Side-chain swaps in a minibinder against a plasmid stabilization protein

The target is a plasmid stabilization protein from Flavobacteriales, or possibly one domain of it. Its binding site is largely helical, with strands and loops alongside, and mixes hydrophobic side chains with polar and charged ones.

Target sequence: MKPIFWSKESIVSIQNIYDYIVEKSPQNADLVVDTLFDLGDKLNIFPEKNPKEPLYNQDSIKFFPKWNFKIVYRIEKDRIYILDVFSTLKNPKNFRI

Starting minibinder, 83 residues: NMTNAELIKEFKATAFMIADITWRGINLGLLDPLEKRLHELRSKLSQETTKEALIEVIKAYAKAKRARTKALKKAGIKPPKNN

Backbone model:
Amino acid sequence: MKPIFWSKESIVSIQNIYDYIVEKSPQNADLVVDTLFDLGDKLNIFPEKNPKEPLYNQDSIKFFPKWNFKIVYRIEKDRIYILDVFSTLKNPKNFRI
Amino acid sequence: NMTNAELIKEFKATAFMIADITWRGINLGLLDPLEKRLHELRSKLSQETTKEALIEVIKAYAKAKRARTKALKKAGIKPPKNN
């Protein structure tokens, strides 16, 4: 299986997500971050099964949805490269588990 | 140059100092330079850093930023904008 690499942009995005949720619920913030990292680390199992990310519109760039987030990644020759983590809400303050 | 392990160790120690200052309510003038140091240490971590270490850094950084903001508000000091 190809190794998983997390871009600096994806780490910053997860930090911002954690910062946003932790104000209301430290327990939910912990759960979200732990879950997003766990799901991202499994993207190399069946990387081609997930849909193409419309924003990038390239066959090699896929996304995996969880809750109100999506993990966007690129399938490269030698690795799975996680490009970013996006909120699917217009207002991420309304995040719920 | 520091290794990722050394950076994480110093990151945790720096975050602990912020928490201690916040809890005691003394030496509040140290909070801004300590938060700057946390930002600098996080920016130096390489992509080879383990998932578990990244999770620890994310949680510790958020906790330290929240503690600083809370301590400044309690002291009547307006917190500055992030980055």

At the start, the binder makes most of its contacts through helix 3. Its Leu54, Ile55 and Ile58 cover a patch formed by target Ile11, Ile14, Tyr18, Val33 and Phe37, while its Lys51, Lys59 and Lys65 pair with target aspartates. Every structure and binding outcome here is computed rather than measured. Each round makes one or more swaps in the running best and compares the result with it.

Round 1. E40K reverses the charge of binder Glu40, a helix 2 residue with no lasting target contact. The E40K variant is predicted to bind more strongly and becomes the running best. Lys40 makes no lasting contact either. Binder Gln47 now meets target Phe5, but nothing at the swapped position explains the gain.

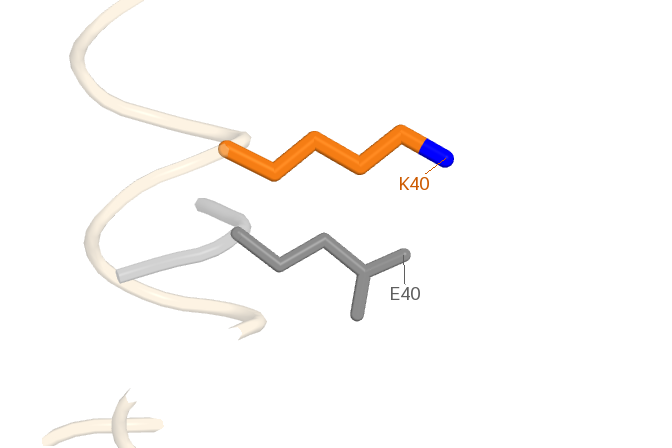
E40K, with the old side chain in gray and the new in orange; target residues, blue in these close-ups, are too distant to appear here. In every panel, a dashed line is a polar contact in that particular model; some don't hold up in repeat predictions, and the text doesn't count them.

Round 2. R42A shortens binder Arg42 in helix 2, which lies against target Ile11 and hydrogen-bonds to Gln15. The binder ends up with far worse predicted binding, and the swap is dropped. The variant cannot be placed reliably on the target, suggesting that the present arrangement depends on the arginine's reach and hydrogen bond.

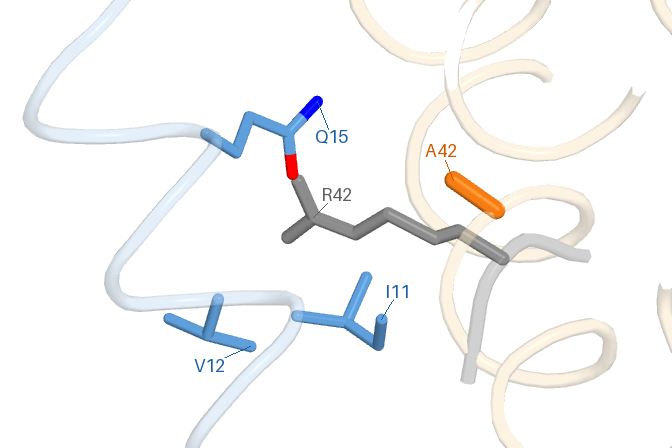
R42A beside target Ile11, Val12 and Gln15.

Round 3. L54F puts an aromatic ring in place of binder Leu54, which rests on target Ile11 and Phe37. The variant is predicted to fall far short of the running best, so leucine stays. No dependable complex emerges. As the binder currently sits, there may be too little room for the larger, stiffer side chain.

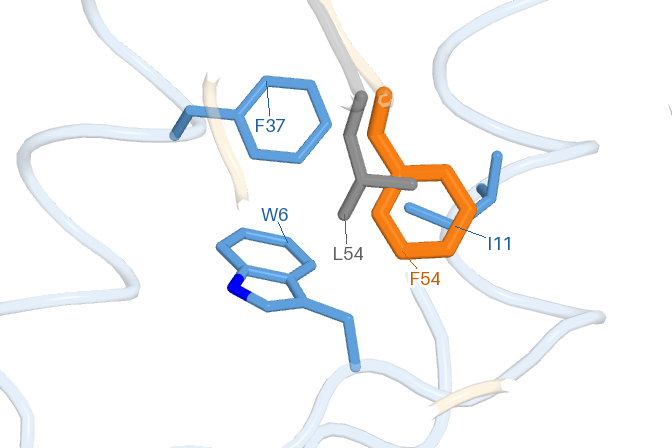
L54F with target Trp6, Ile11 and Phe37.

Round 4. V57Q gives a polar amide to binder Val57, which only grazes target Gln15 from helix 3. The V57Q variant is expected to bind less strongly and is set aside. Gln57 does hydrogen-bond to target Gln15, but among other rearrangements, binder Lys65 loses its salt bridge to target Asp19 and binder Gln47 leaves target Phe5. The new bond may not repay those losses.

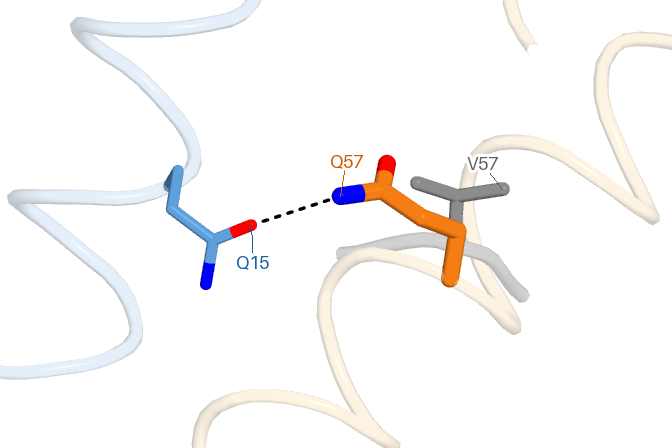
V57Q next to target Gln15.

Round 5. R66K keeps the positive charge of binder Arg66, a helix 3 residue salt-bridged to target Glu23. In the prediction, the binder ends up binding worse, so arginine remains. Lys66 hardly reaches that glutamate, and binder Ser43 loses a backbone hydrogen bond to target Lys8. Arginine's longer reach probably matters here.

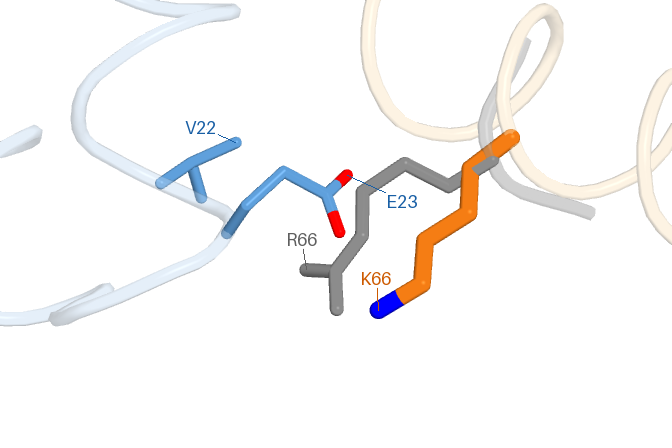
R66K near target Val22 and Glu23.

Round 6. A62S adds a hydroxyl to binder Ala62, which sits against target Tyr18 in the helix 3 interface. The variant is predicted to outperform the running best and replaces it. Ser62 keeps the tyrosine contact and hydrogen-bonds to target Asp19, while binder Arg66 trades target Glu23 for Val22. Serine seems small enough to fit beside the ring while offering a donor to the nearby carboxylate.

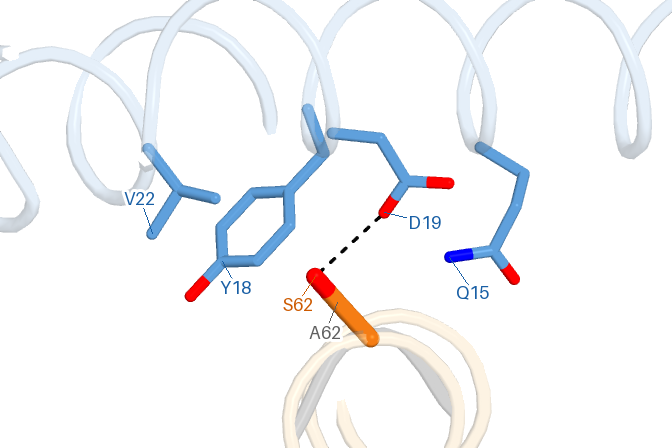
A62S among target Gln15, Tyr18, Asp19 and Val22.

Round 7. L54F is tried in the design that now carries Ser62, where binder Leu54 still touches target Ile11 and Phe37. The variant is predicted to bind far less strongly and is discarded. Again its placement is uncertain, so the serine apparently does nothing to help accommodate the ring.

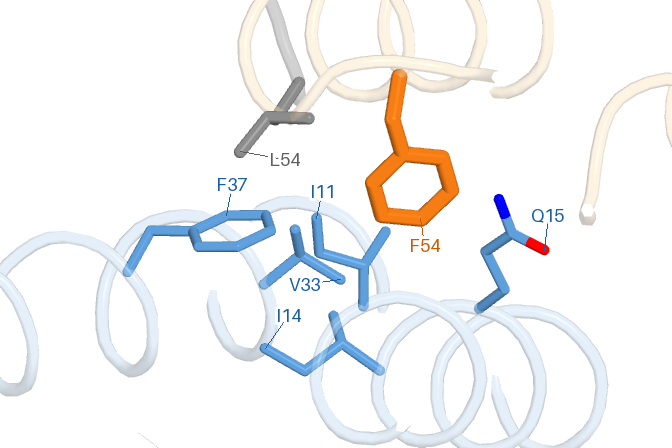
L54F with target Ile11, Ile14, Gln15, Val33 and Phe37.

Round 8. K51V, K59N and K65Q neutralize lysines along helix 3. Binder Lys51 pairs with target Asp38 and Asp41, Lys59 with target Asp30 and Asp34, and Lys65 with target Asp19. Modelled binding ends up far worse, with no reliable complex, and the lysines stay. Lost attraction to the acidic surface is a likely cause, although no single swap can be blamed.

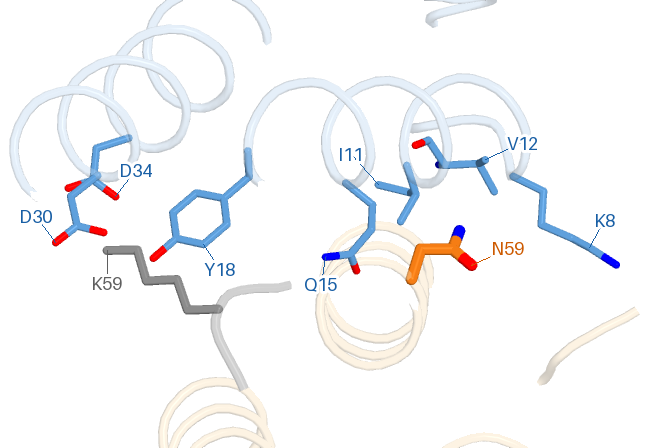
K59N, with the variant overlaid on the earlier design's pose and target residues including Tyr18, Asp30 and Asp34.

Round 9. A19L enlarges binder Ala19, a helix 1 residue that does not consistently touch the target. The variant is computed to outperform the running best and is carried forward. Leu19 has no consistent target contact either, so the contacts leave this gain unexplained. Better packing within the binder is one possibility.

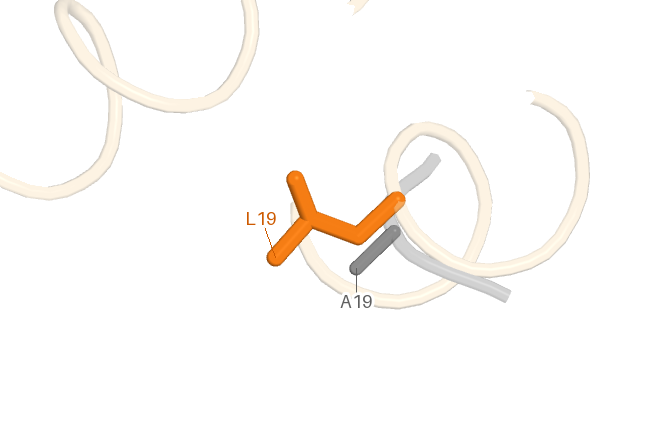
A19L, with no target residue near enough to draw.

Round 10. N4D, A13K and L54F come together. Binder Asn4 and Ala13, in helix 1, have no regular target partners, while Leu54 lies against target Ile11 and Phe37. The variant is predicted to bind more strongly, and all three swaps are kept. Asp4 and Lys13 remain out of contact, but the binder shifts. Phe54 reaches target Trp6 as well as Ile11 and Phe37, binder Leu19 meets target Ile11 and Val12, and binder Ile18 meets target Lys8. Losses include the bonds from binder Arg42 to target Gln15 and from binder Lys51 to target Asp41. The ring that fared badly in rounds 3 and 7 may be accommodated thanks to Leu19, the accompanying swaps or both; credit cannot be assigned to any one.

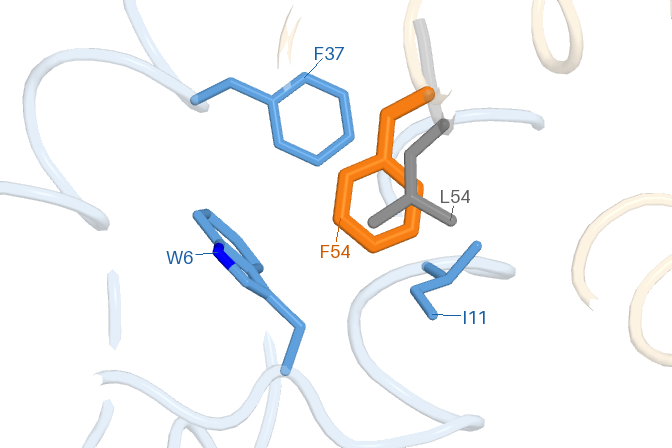
L54F beside target Trp6, Ile11 and Phe37.

Round 11. R42H, Q47R and K65L alter polar contacts. Binder Arg42 now forms a salt bridge with target Asp41, and binder Gln47 hydrogen-bonds to that aspartate's backbone. Binder Lys65 engages target Gln15, Asn16 and Asp19. The set is predicted to underperform the running best by a wide margin and is dropped. No trustworthy complex results. Leucine cannot replace the lysine's polar bonds, which may contribute, but the effects are not separable.

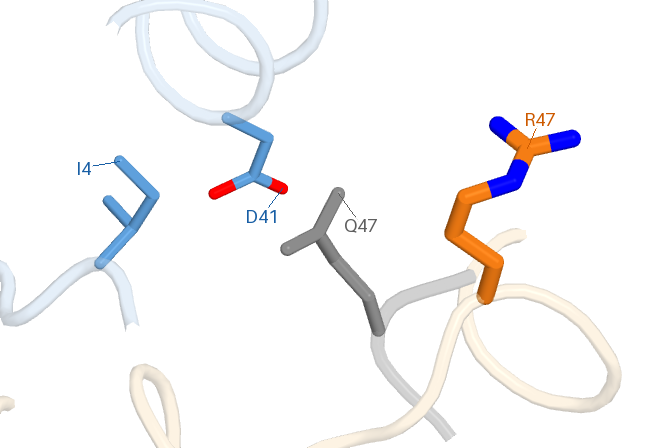
Q47R near target Ile4 and Asp41, with the variant overlaid on the earlier design's pose.

Round 12. I18K, K51D and I58V change helices 1 and 3. Binder Ile18 touches target Lys8, Lys51 pairs with target Asp34 and Asp38, and Ile58 nestles among target Ile14, Gln15, Tyr18 and Phe37. The binder ends up with far worse computed binding, and none of the swaps is kept. With no reliable structure to inspect, the plausible causes are like-charge repulsion at positions 18 and 51 and a packing gap at 58.

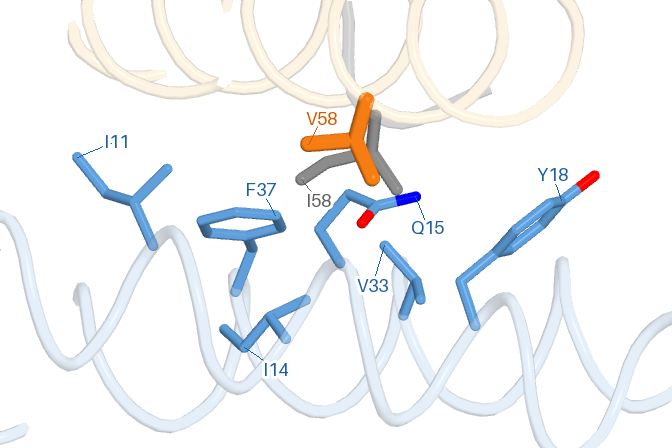
I58V, overlaid on the earlier design's pose, amid target residues including Ile14, Gln15, Tyr18 and Phe37.

Round 13. R42A again trims binder Arg42, whose partner is now target Asp41. The variant is predicted to roughly match the running best, which stays unchanged. Ala42 makes no lasting contact, so this salt bridge appears dispensable. The contrast with round 2 suggests that a residue's value depends on how the binder sits and what else supports it.

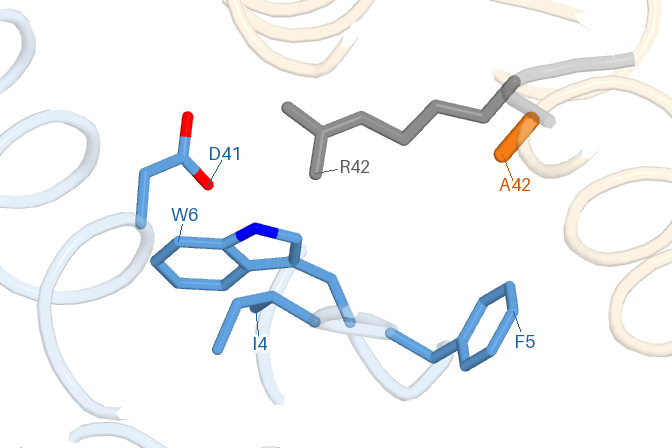
R42A with target Ile4, Phe5, Trp6 and Asp41.

Round 14. K51Y replaces binder Lys51, which lies along target Phe37 and bridges to Asp34 and Asp38. The K51Y variant is expected to bind far less strongly and is rejected. Tyr51 finds no stable partner, the binder moves, and its Phe54 loses target Trp6 and Ile11. A bulky neutral ring probably suits this acidic spot poorly compared with a flexible chain ending in a polar group.

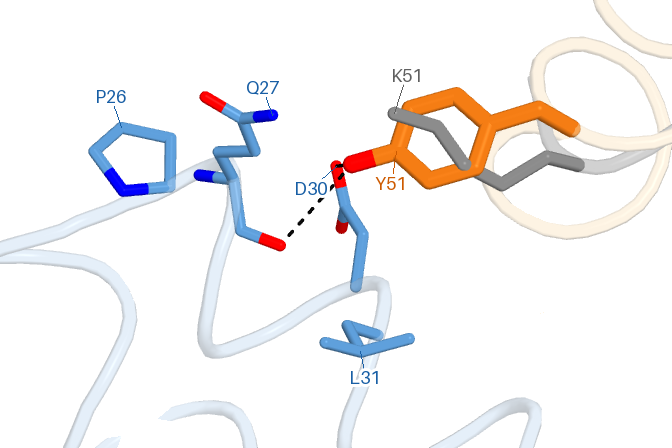
K51Y, with the old binder overlaid on the new pose, near target Pro26, Gln27, Asp30 and Leu31.

Round 15. N83E changes the binder's terminal Asn83, which hydrogen-bonds to the backbone of target Arg96. Predicted binding ends up about as good as before, and the swap is not adopted. Glu83 only brushes target Asn16, while binder Ile58 gains contact with target Val33. A bond from a presumably mobile chain end may be worth little.

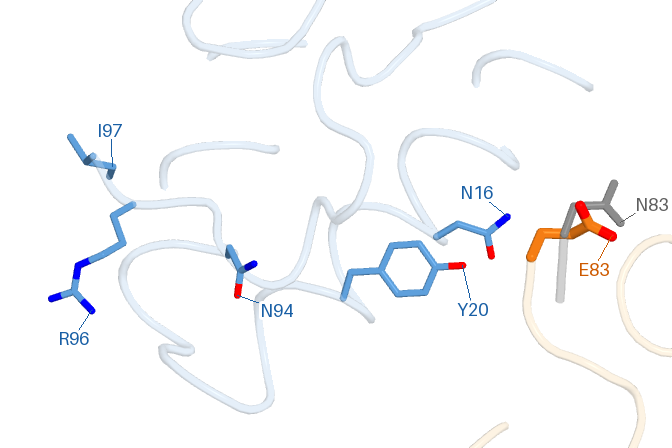
N83E near target residues including Asn16, Arg96 and Ile97.

Round 16. H39Q replaces binder His39 in helix 2, which leans on target Phe5 and Trp6 and hydrogen-bonds to the latter's backbone. The variant is modelled as about level with the running best, and histidine stays. Gln39 keeps target Phe5 and bonds to target Arg79, while binder Arg42 bonds to the backbone of target Ile4. The exchanges seem to balance.

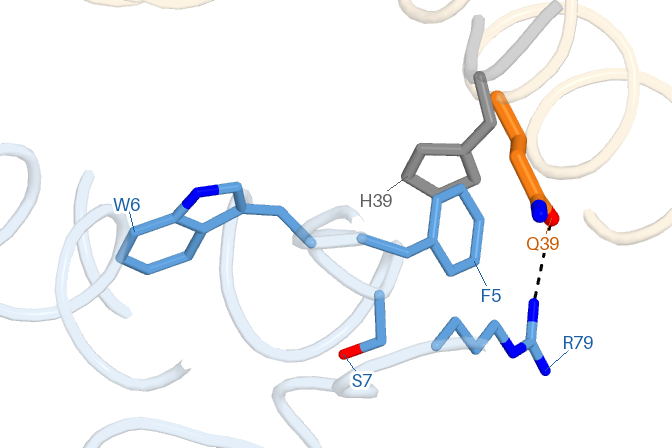
H39Q with target Phe5, Trp6, Ser7 and Arg79.

Round 17. K59A cuts back binder Lys59, which runs across target Tyr18 and pairs with Asp30. The K59A variant is predicted to bind far less strongly, so lysine is retained. The variant has no dependable placement. Lysine probably does double duty here, covering the ring with its hydrocarbon stem and meeting the acid with its charged tip.

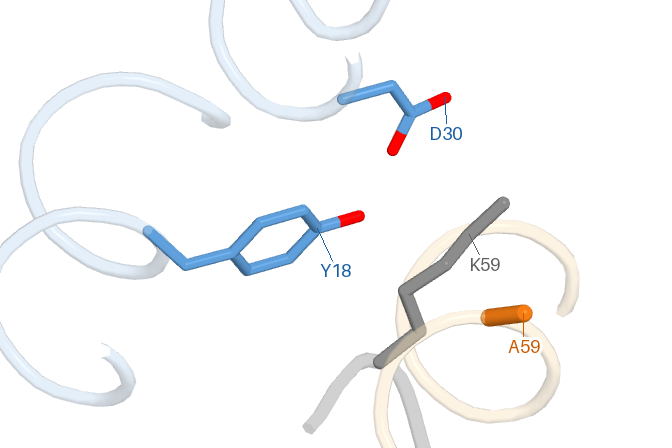
K59A beside target Tyr18 and Asp30.

Round 18. L19F, K51Q and F54L are combined. Binder Leu19 touches target Ile11, Val12 and Gln15; Lys51 meets target Asp34, Phe37 and Asp38; and Phe54 contacts target Trp6, Ile11 and Phe37. The binder ends up with about the same predicted binding, and the set is not kept. Phe19 preserves leucine's contacts, Gln51 lies on target Phe37 and hydrogen-bonds to Asp38, and Leu54 gives up target Trp6. In this combination, neither a charge at 51 nor a ring at 54 appears essential, though the swaps may offset one another.

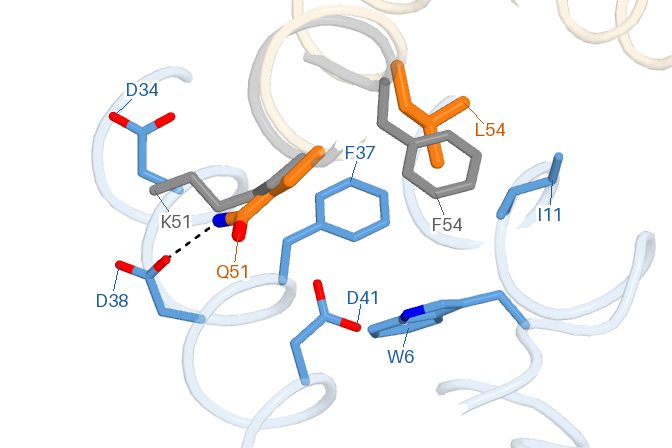
K51Q and F54L with target Trp6, Ile11, Asp34, Phe37, Asp38 and Asp41.

Round 19. Y61H puts a smaller ring at binder Tyr61, which rests against target Gln15 from helix 3. The variant is predicted to roughly match the running best, so tyrosine remains. His61 hydrogen-bonds to the same glutamine, as does the backbone of binder Ile58. Polar bonding may make up for the lost packing.

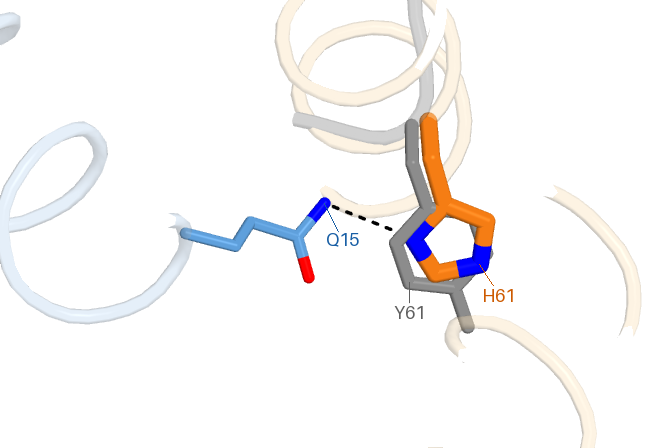
Y61H next to target Gln15.

The best design overall comes from round 10 and carries N4D, A13K, A19L, E40K, L54F and A62S. It is predicted to bind far better than the start, with a confidently modelled interface.

Final sequence: NMTDAELIKEFKKTAFMILDITWRGINLGLLDPLEKRLHKLRSKLSQETTKEAFIEVIKAYSKAKRARTKALKKAGIKPPKNN

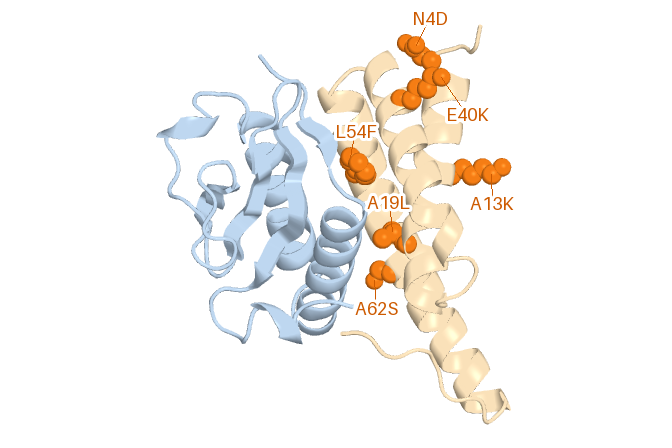
The final complex, with the target in pale blue, the binder in pale orange and side chains that differ from the start as orange spheres.

Against this target, the predictions favor a hydrophobic core bordered by side chains that complement the aspartates. Binder positions 54, 55 and 58 cover the patch around target Ile11, Ile14, Tyr18 and Phe37, and a large hydrophobic residue at 19 extends that cover to target Val12. Position 54 takes leucine or phenylalanine, but the ring is tolerated only in the later, shifted arrangement.

Around the core, the predictions favor lysine at binder position 59 for target Tyr18 and Asp30, and serine at 62 for target Asp19. Position 51 suits a flexible donor to target Asp38, either lysine or, in one combination, glutamine. Arginine is preferred to lysine at 66, and binder Lys65 looks useful, although it is never changed alone. Binder Lys40 is also favored despite lacking a direct contact.

Binder positions 39, 42, 61 and 83 each tolerate the single swap tried in the final arrangement. The predictions disfavor stripping the helix 3 lysines together, alanine at 59, tyrosine at 51, and glutamine at 57, where a new hydrogen bond comes with the loss of established contacts.